# Mutations in an antibody Fv directed at an ORF6C domain-containing protein

Target, an ORF6C domain-containing protein from Bacillales: MGVEQETLHLGEQRRIQKAIAGKVYELESNPAVHPELFKKLYREIKSRFEVSTYKEVKREDLQEVIRYIEGWAPRKVS

Starting Fv, with heavy (HC) and light (LC) chains each numbered sequentially: VH: EVQLQQSGTVLARPGTSVKMSCKASGYTFTSYFIHWVKQRPGQGLEWIGSIWIKNLATNYKQKFKGKAKLTAVTSASTAYMEVNSLTNEDSAVYYCTRLDLTQYLDYWGQGTLVTVSA VL: DIQMTQTTSSLSASLGDRVTIGCRASQDIDGFLNWYQQKPDGAVRLLIYYSDDLHSGVPSRFSGSGSGTHFSLTISNLEQEDIGTYFCHQTSSSSRTFGSGTKLEIK

Predicted structure:
């Protein structure tokens, strides 16, 4: 039995990356807006899970991060 | 294995147009963007624009609007760029590259050299 | 547009050296910085994405670091195949700006 890791493996990190991209592309068909949405979502994940980078999310929180991403919407802009 | 194969060297006269190709293989073509990048001799890389193969939506750097035209034929897994009204300033190597789903250019074509001479 | 500055346009180093190449953004880019290698024959490949993530198939002697506006690419144990020009690239804005490049030569 291997040692349980506290942070994400590379495959789990990739799963978060793909979930973020999937959400951004679902929300917006205009490619010019995509960089701002990626920036907002990465920033909000870091704030919500109190990490400096998405890679520091604990393995036990992976499903919660994915659900957060799947339910995410950007704040309204005036 | 992901590959982007670009069309060969073009020798062109000023005032004409050139259309170059970028054939993709080894992945689901319709799931990704293709980006195009210009490099003049001895110069750095300059982004031209992108095409989202899913819906064929395009986005261009302002200076290339009306100068470059990005298209694709999804059944042939091929993206195209046409550059019109050629001048010496258009002499460059042009790269096609794939945008990974998470915002980086992960695979590059070998480049197409375009030389414009009177 | 976000401007990307690579202060060193070229450098020479010896095989086995540790080399650091810098890149500075004109504003905070939230870590959306990539590094590309262009070989002398023109071939371009991705090395590092999102500041410090190593792309698949890239040797571990390549590493990225930095945050905010200051970023670095480090090549440990320099090898002959590392000759080329290194570009940083921001994807924080729709302008998707490249740095001017740093040419690396082996003495």
């Amino acid at each position: 039995m291997g040692v349980e890791q506290e942070t994400l493996h590379l495959g789990e990190q990739r799963r978060i990356q793909k979930a973020i991209a999937g959400k951004v592309y679902e929300l917006e068909s205009n490619p010019a807006v995509h960089p701002e949405l990626f920036k907002k979502l990465y920033r909000e994940i870091k704030s919500r899970f109190e990490v400096s980078t998405y890679k520091e999310v604990k393995r036990e929180d992976l499903q919660e991060v994915i659900r957060y991403i799947e339910g995410w919407a950007p704040r309204k802009v005036s | 294995e992901v590959q982007l194969q670009q069309s060969g060297t073009v020798l062109a006269r000023p005032g004409t147009s050139v259309k170059m190709s970028c054939k993709a293989s080894g992945y689901t073509f319709t799931s990704y963007f293709i980006h195009w990048v210009k490099q003049r001799p001895g110069q750095g890389l300059e982004w031209i624009g992108s095409i989202w193969i899913k819906n064929l939506a395009t986005n261009y750097k302002q200076k290339f609007k009306g100068k470059a035209k990005l298209t694709a034929v999804t059944s042939a897994s091929t993206a195209y760029m046409e550059v019109n009204s050629l001048t010496n300033e258009d002499s460059a190597v042009y790269y096609c590259t794939r945008l990974d789903l998470t915002q980086y250019l992960d695979y590059w074509g070998q480049g197409t050299l375009v030389t414009v001479s009177a | 547009d976000i401007q990307m500055t690579q202060t060193t346009s070229s450098l020479s180093a010896s095989l086995g050296d540790r080399v650091t190449i810098g890149c500075r953004a004109s504003q905070d880019i939230d870590g959306f910085l990539n590094w590309y290698q262009q070989k002398p024959d023109g071939a371009v490949r991705l090395l590092i994405y999102y500041s410090d993530d190593l792309h698949s198939g890239v040797p571990s002697r390549f590493s990225g670091s930095g945050s905010g506006t200051h970023f670095s690419l480090t090549i440990s144990n320099l090898e002959q195949e590392d000759i080329g020009t290194y570009f940083c690239h921001q994807t924080s804005s729709s302008s998707r700006t490249f740095g001017s490049g740093t040419k690396l030569e082996i003495k």

All structures and all gains or losses in binding described here were computed, not measured.

## Round 1

The HC Asp100→Ile + HC Thr102→Ile + LC Asp52→Glu + LC Ser92→Val variant was predicted to bind more weakly than the baseline, the starting Fv. HC Ile102 left target Gln17 for Ala21, Val24, Tyr25 and Phe38, and LC Glu52 kept the salt bridge to target Lys55. However, HC 100 lost its salt bridge to target Arg14, and hydrogen bonds to target Lys39 and Tyr25 disappeared. These polar losses may have outweighed the added packing.

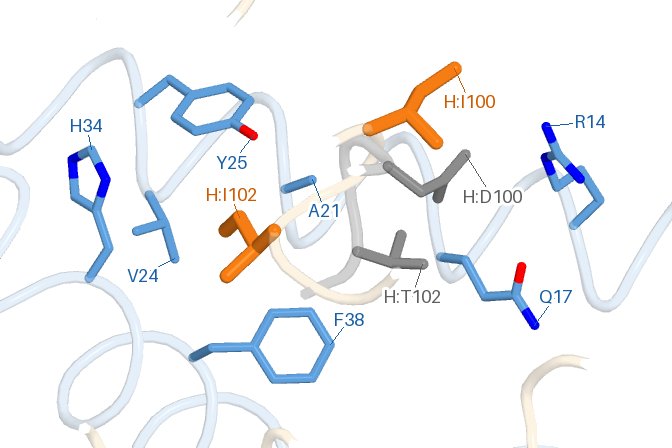
HC Thr102→Ile and Asp100→Ile near target Arg14, Gln17 and Tyr25, with old side chains gray, new ones orange and target residues blue. In every panel, a dashed line is a polar contact in that particular model; the description keeps to bonds found in a majority of the models.

## Round 2

For HC Leu56→Gly + HC Leu101→Ile, binding was expected to fall below the baseline's. HC Ile101 kept the backbone hydrogen bond to target Tyr25 but packed against Lys18 and Ala21 instead, while HC Trp52 lost target Ser29. HC 56 made no lasting contact either way, though glycine may have loosened CDR-H2.

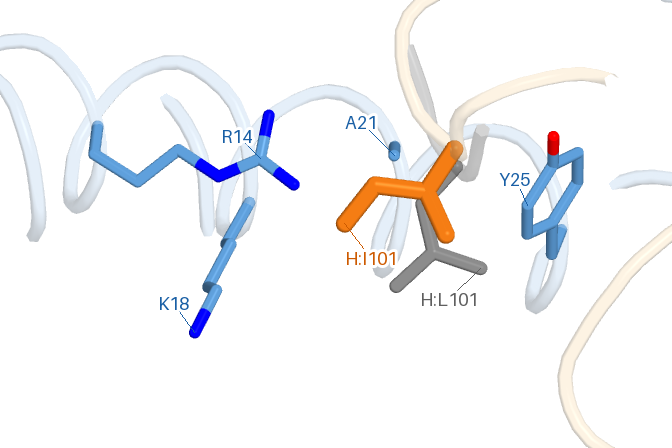
HC Leu101→Ile near target Lys18, Ala21 and Tyr25.

## Round 3

With HC Asp100→Ser + HC Leu101→Ile + HC Tyr104→Leu + LC Tyr49→Gly, modelled binding appeared greatly diminished. No reliable pose emerged. HC Asp100 and Tyr104 had both made polar contacts with target Arg14, which uncharged serine and nonpolar leucine would be poorly equipped to replace.

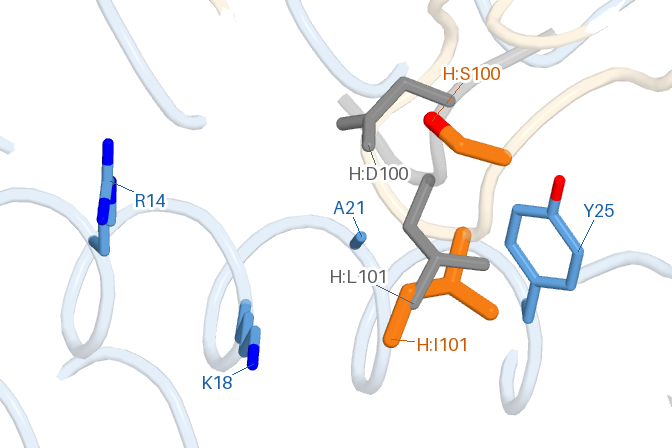
HC Leu101→Ile and Asp100→Ser near target Arg14, Lys18 and Tyr25.

## Round 4

HC Trp52→Tyr + HC Leu101→Asn + HC Thr102→Gln + LC Ser93→Thr seemed to leave predicted affinity far lower. The variant could not be placed with confidence. HC Trp52 had covered target Tyr25, Ser29, Pro31 and His34, and HC Leu101 had also rested on Tyr25. A smaller ring and a polar amide plausibly covered this patch less well.

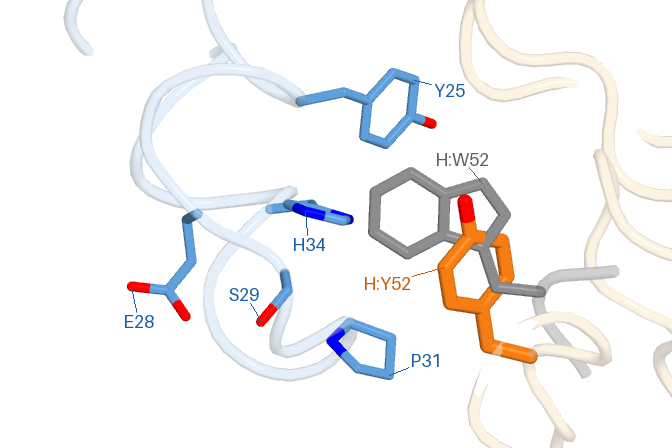
HC Trp52→Tyr near target Tyr25, Ser29, Pro31 and His34.

## Round 5

The HC Phe33→Ile + HC Asp100→Tyr + LC Asp30→Trp + LC Tyr50→Phe variant was a much weaker predicted binder than the baseline. Its orientation was uncertain. Bulky aromatics replaced the aspartates that had paired with target Arg14 and Arg43, and side chains lying against target Tyr25 and Tyr42 changed too, so no single cause could be assigned.

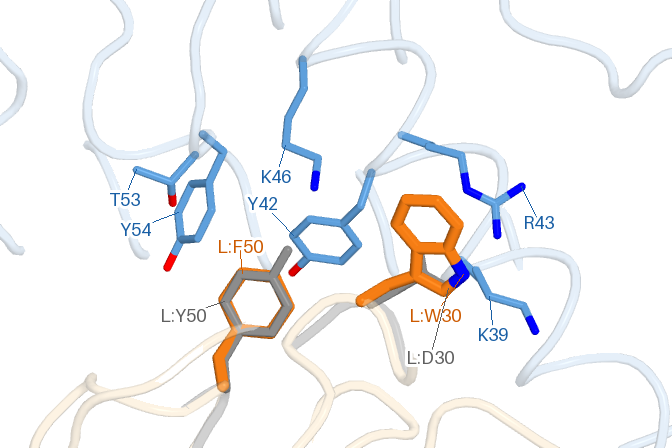
LC Tyr50→Phe and Asp30→Trp, overlaid on the baseline pose, near target Lys39, Tyr42, Arg43 and Tyr54.

## Round 6

For HC Asn59→Lys + HC Leu99→Glu + LC Tyr50→Arg + LC Ser93→Arg, expected binding was far weaker than the baseline's. No dependable complex was obtained. All the new side chains were charged, and they replaced neutral ones beside target Ala32, Tyr25, Tyr42 and Pro35. Burying so much charge against uncharged surface may have been costly.

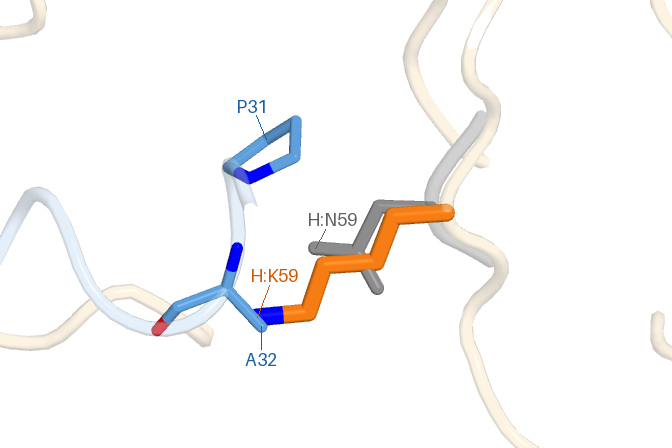
HC Asn59→Lys, overlaid on the baseline pose, near target Pro31 and Ala32.

## Round 7

In the presence of HC Phe33→His + LC Ser94→Ile, predicted binding appeared diminished. LC Ile94 packed against target Ala32 and Pro35, which serine had only grazed. The more polar HC His33 kept target Tyr25 but lost Pro31 and His34, suggesting that this CDR-H1 position preferred a nonpolar side chain.

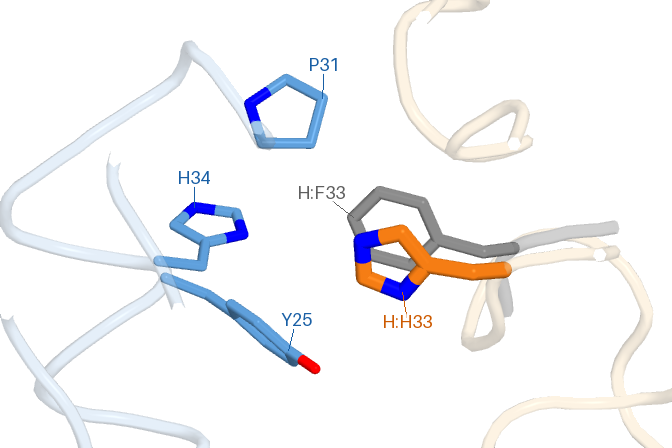
HC Phe33→His near target Tyr25, Pro31 and His34.

## Round 8

HC Asp100→Trp + HC Gln103→Ser left computed affinity much lower. The binding mode was unresolved. HC Gln103 had hydrogen-bonded to target Tyr25 and lain against Phe38, a reach that serine probably lacked. Tryptophan also removed the charge facing target Arg14.

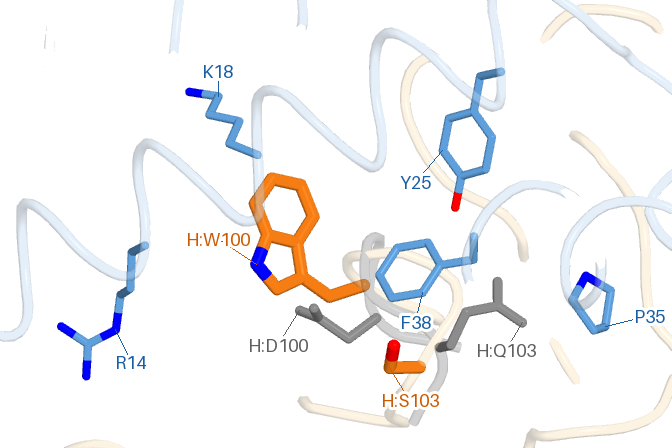
HC Gln103→Ser and Asp100→Trp near target Arg14, Tyr25 and Phe38.

## Round 9

The LC Phe32→Tyr + LC Arg96→Ile variant was predicted to be a far weaker binder than the baseline. It yielded no trustworthy pose. LC Phe32 had nestled against target Phe38, Lys39 and Tyr42, where an added hydroxyl may not have fitted. LC Arg96 had only brushed target Pro35, although an indirect effect could not be excluded.

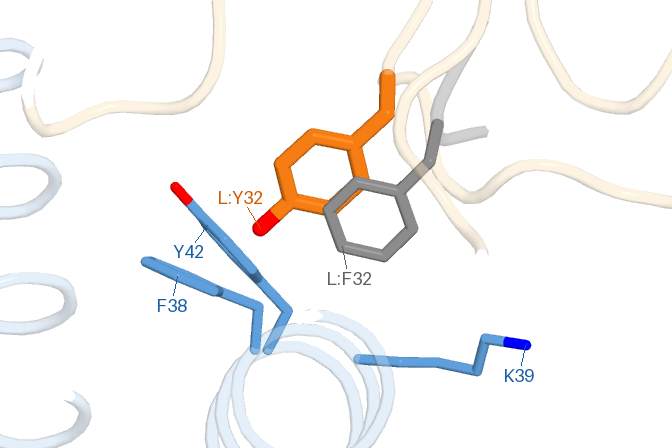
LC Phe32→Tyr near target Phe38, Lys39 and Tyr42.

## Round 10

For HC Phe33→Leu + HC Leu101→Ile + HC Thr102→Ile + LC Arg96→Met, binding was expected to be stronger, and this variant became the baseline. In CDR-H3, HC Ile101 added target Ala21 while retaining both packing and a backbone hydrogen bond with Tyr25, and HC Ile102 stayed on target Gln17. HC Leu33 held only target Pro31, and LC Met96 had no persistent contact. Better nonpolar fit along the target helix may have helped, but both isoleucines had also appeared in weaker predicted binders, and no mutation could be credited alone.

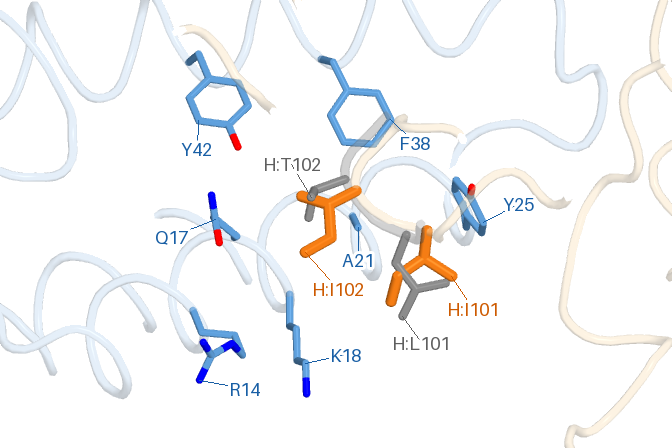
HC Leu101→Ile and Thr102→Ile near target Gln17, Ala21 and Tyr25.

## Round 11

With HC Asn55→Gln + LC Asp52→Thr, modelled binding appeared sharply reduced from the new baseline. HC Asn55 had hydrogen-bonded to the backbone of target Ser29, whereas the longer glutamine merely rested against that residue. LC Thr52 replaced the salt bridge to target Lys55 with a hydrogen bond. Both length and charge may therefore have mattered.

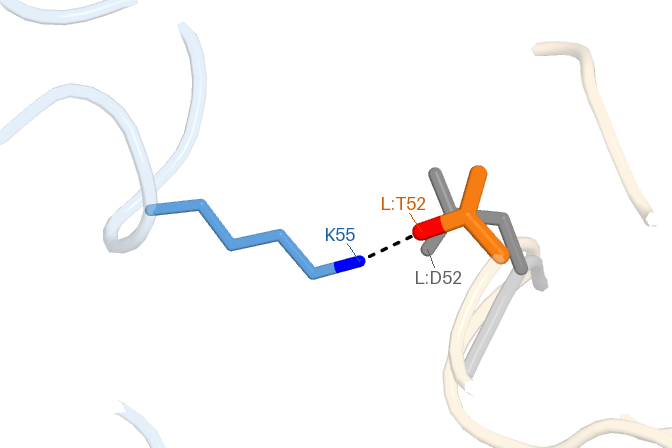
LC Asp52→Thr near target Lys55.

## Round 12

LC Asp30→Gly + LC Tyr50→Arg seemed to raise predicted affinity, and both mutations entered the baseline. LC Gly30 gave up packing with target Lys39 and the salt bridge to Arg43, while LC Arg50 kept target Tyr42 but lost Tyr54. These local losses did not explain the gain. Elsewhere, HC Leu33 reached target Tyr25 and HC Ile102 reached Lys18, perhaps reflecting better seating of the heavy chain.

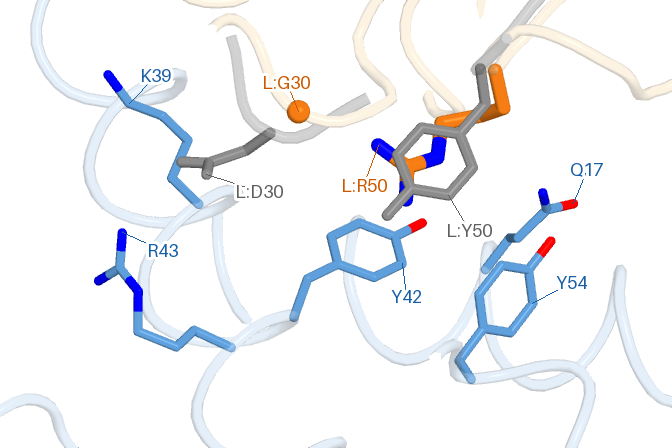
LC Tyr50→Arg and Asp30→Gly near target Lys39, Tyr42, Arg43 and Tyr54.

## Round 13

The HC Leu33→Tyr + HC Asn59→Asp + HC Asp100→Arg + LC Ser94→Ala variant was a far weaker predicted binder than the baseline. No convincing pose was found. HC Tyr33 brought bulk and a hydroxyl toward target Tyr25 and Pro31, and HC Asp59 put charge beside target Ala32. HC Asp100 had by then only skimmed target Tyr25, but arginine there might have repelled target Arg14.

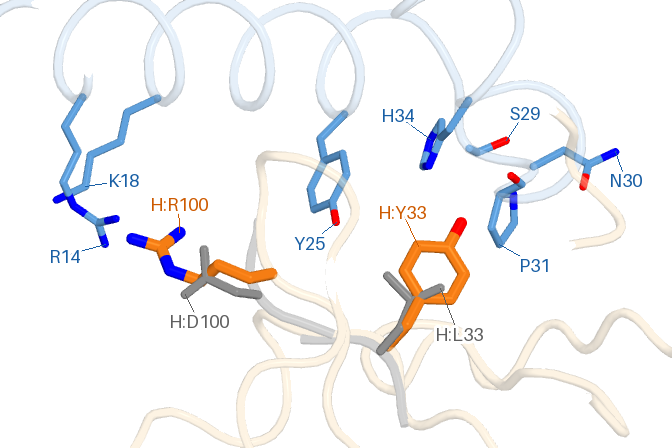
HC Leu33→Tyr and Asp100→Arg, overlaid on the baseline pose, near target Arg14, Tyr25 and Pro31.

## Round 14

For HC Leu56→Gly + LC Arg50→Tyr, expected binding was weaker than the baseline's. The restored LC Tyr50 regained target Tyr54 alongside Tyr42, and HC 56 again stayed clear of the target, so contacts did not account for the decline. HC Gly56 had also accompanied the loss in round 2, consistent with an unfavorable effect on loop conformation.

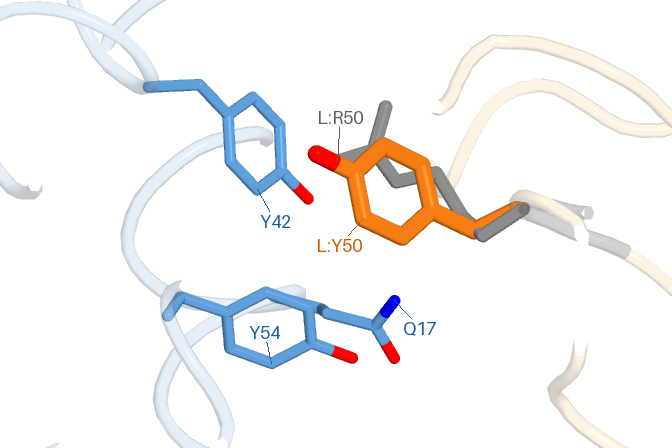
LC Arg50→Tyr near target Gln17, Tyr42 and Tyr54.

## Round 15

In the presence of LC Gly31→Asn + LC Arg50→Tyr, predicted binding appeared enhanced, and the pair was carried forward. LC Tyr50 again lay against target Tyr42 and Tyr54, while LC Asn31 made only glancing contact with target Lys46. Because round 14 shared the tyrosine, the different outcomes pointed to the accompanying mutations. Replacing glycine may have steadied CDR-L1.

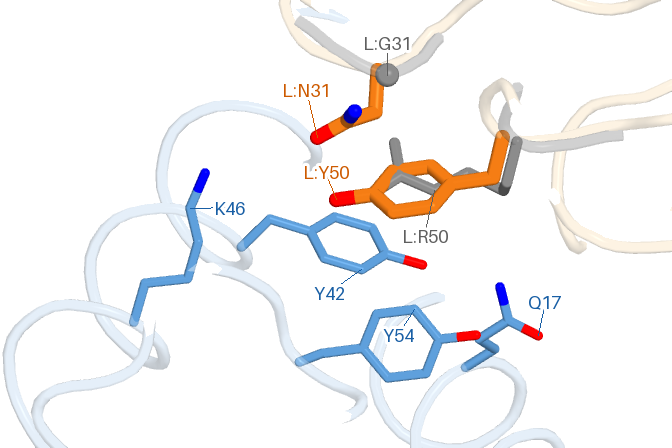
LC Arg50→Tyr and Gly31→Asn near target Tyr42, Lys46 and Tyr54.

## Round 16

HC Leu33→Phe + LC Phe32→Val + LC Asp53→Asn + LC Leu54→Tyr left computed affinity far below the baseline's. The complex could not be modelled reliably. Valine removed the LC ring that had met target Phe38, Lys39 and Tyr42. LC Asp53 had hydrogen-bonded to target Gln17 and Tyr54 and formed a salt bridge with Lys55, which neutral asparagine could not reproduce.

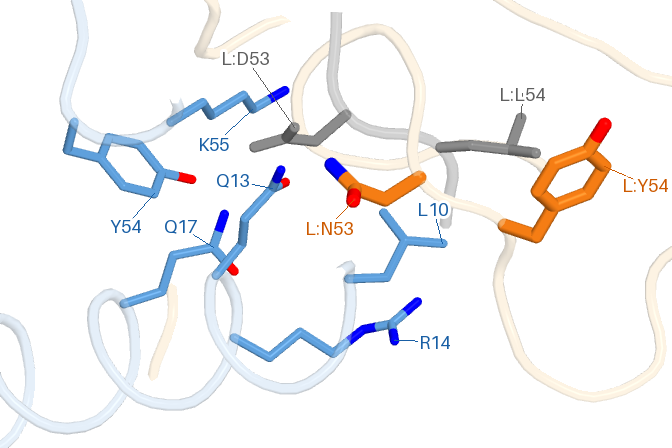
LC Asp53→Asn and Leu54→Tyr near target Gln17, Tyr54 and Lys55.

## Round 17

The HC Trp52→Leu + HC Ala57→Leu + HC Asp100→Tyr + LC Ser93→Asp variant was predicted to bind much more weakly than the baseline. HC Leu52 lost target Tyr25 and Pro31 and only grazed Ser29 and His34, while HC Leu57 moved from target Pro31 to Ser29. Target Tyr25 also lost packing with HC Ile101 and its hydrogen bond to HC Gln103, and target Arg14 lost its bond to LC Tyr49. New contacts with target Lys18, Lys39 and Lys55 apparently could not offset the disruption.

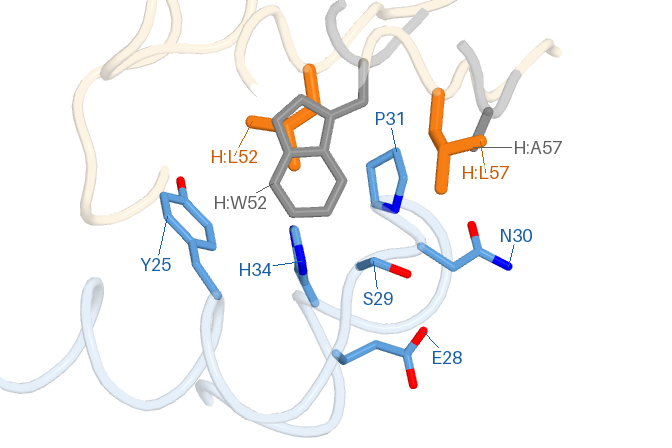
HC Trp52→Leu and Ala57→Leu near target Tyr25, Ser29, Pro31 and His34.

## Round 18

For LC Phe32→Asp + LC Ser92→His, binding was expected to be far weaker than the baseline's. The pose was poorly defined. Aspartate offered charge to target Lys39 but no ring for Phe38 and Tyr42, and histidine may have disturbed the backbone hydrogen bond between LC 92 and target Lys39.

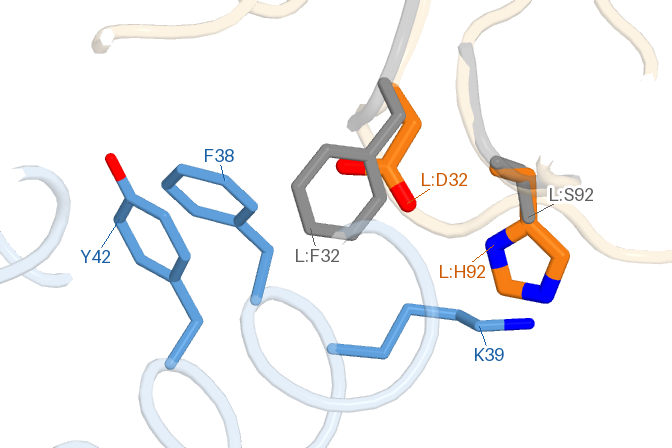
LC Phe32→Asp and Ser92→His, overlaid on the baseline pose, near target Phe38, Lys39 and Tyr42.

## Final design and target preferences

The round 15 variant was the best overall, with a confidently modelled interface and far stronger predicted binding than the starting Fv. It carried HC Phe33→Leu + HC Leu101→Ile + HC Thr102→Ile + LC Asp30→Gly + LC Gly31→Asn + LC Arg96→Met.

Final sequence: VH: EVQLQQSGTVLARPGTSVKMSCKASGYTFTSYLIHWVKQRPGQGLEWIGSIWIKNLATNYKQKFKGKAKLTAVTSASTAYMEVNSLTNEDSAVYYCTRLDIIQYLDYWGQGTLVTVSA VL: DIQMTQTTSSLSASLGDRVTIGCRASQDIGNFLNWYQQKPDGAVRLLIYYSDDLHSGVPSRFSGSGSGTHFSLTISNLEQEDIGTYFCHQTSSSSMTFGSGTKLEIK

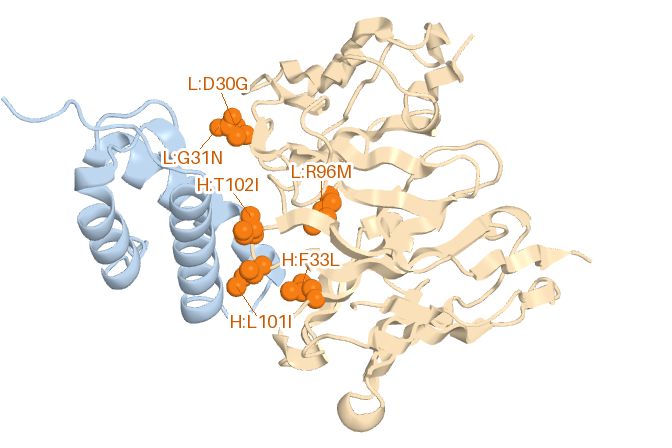
The final complex, with the target pale blue, the binder pale orange and side chains differing from the start as orange spheres.

Although no mutation was tested alone, the predictions favored nonpolar coverage of target Tyr25 and its surroundings: a large ring at HC 52, leucine at HC 33, and isoleucines at HC 101 and 102 along target Gln17, Lys18 and Ala21. They also favored LC Phe32 against target Phe38, Lys39 and Tyr42, with LC Tyr50 spanning Tyr42 and Tyr54, though arginine was tolerated at LC 50.

The favored polar contacts came from HC Gln103 to target Tyr25, HC Asn55 to the target Ser29 backbone, LC Tyr49 to target Arg14 and Gln17, the LC Ser92 backbone to target Lys39, and acidic LC 52 and 53 to target Lys55. The salt bridge to target Arg43 was dispensable. Every variant replacing HC Asp100 fared worse, even though its salt bridge was absent from the final model.

The predictions disfavored combinations that shrank HC Trp52, altered LC Phe32, neutralized the aspartates facing target Lys55, placed glycine at HC 56, or brought polar rings or new charges to the patch around target Pro31 and Ala32.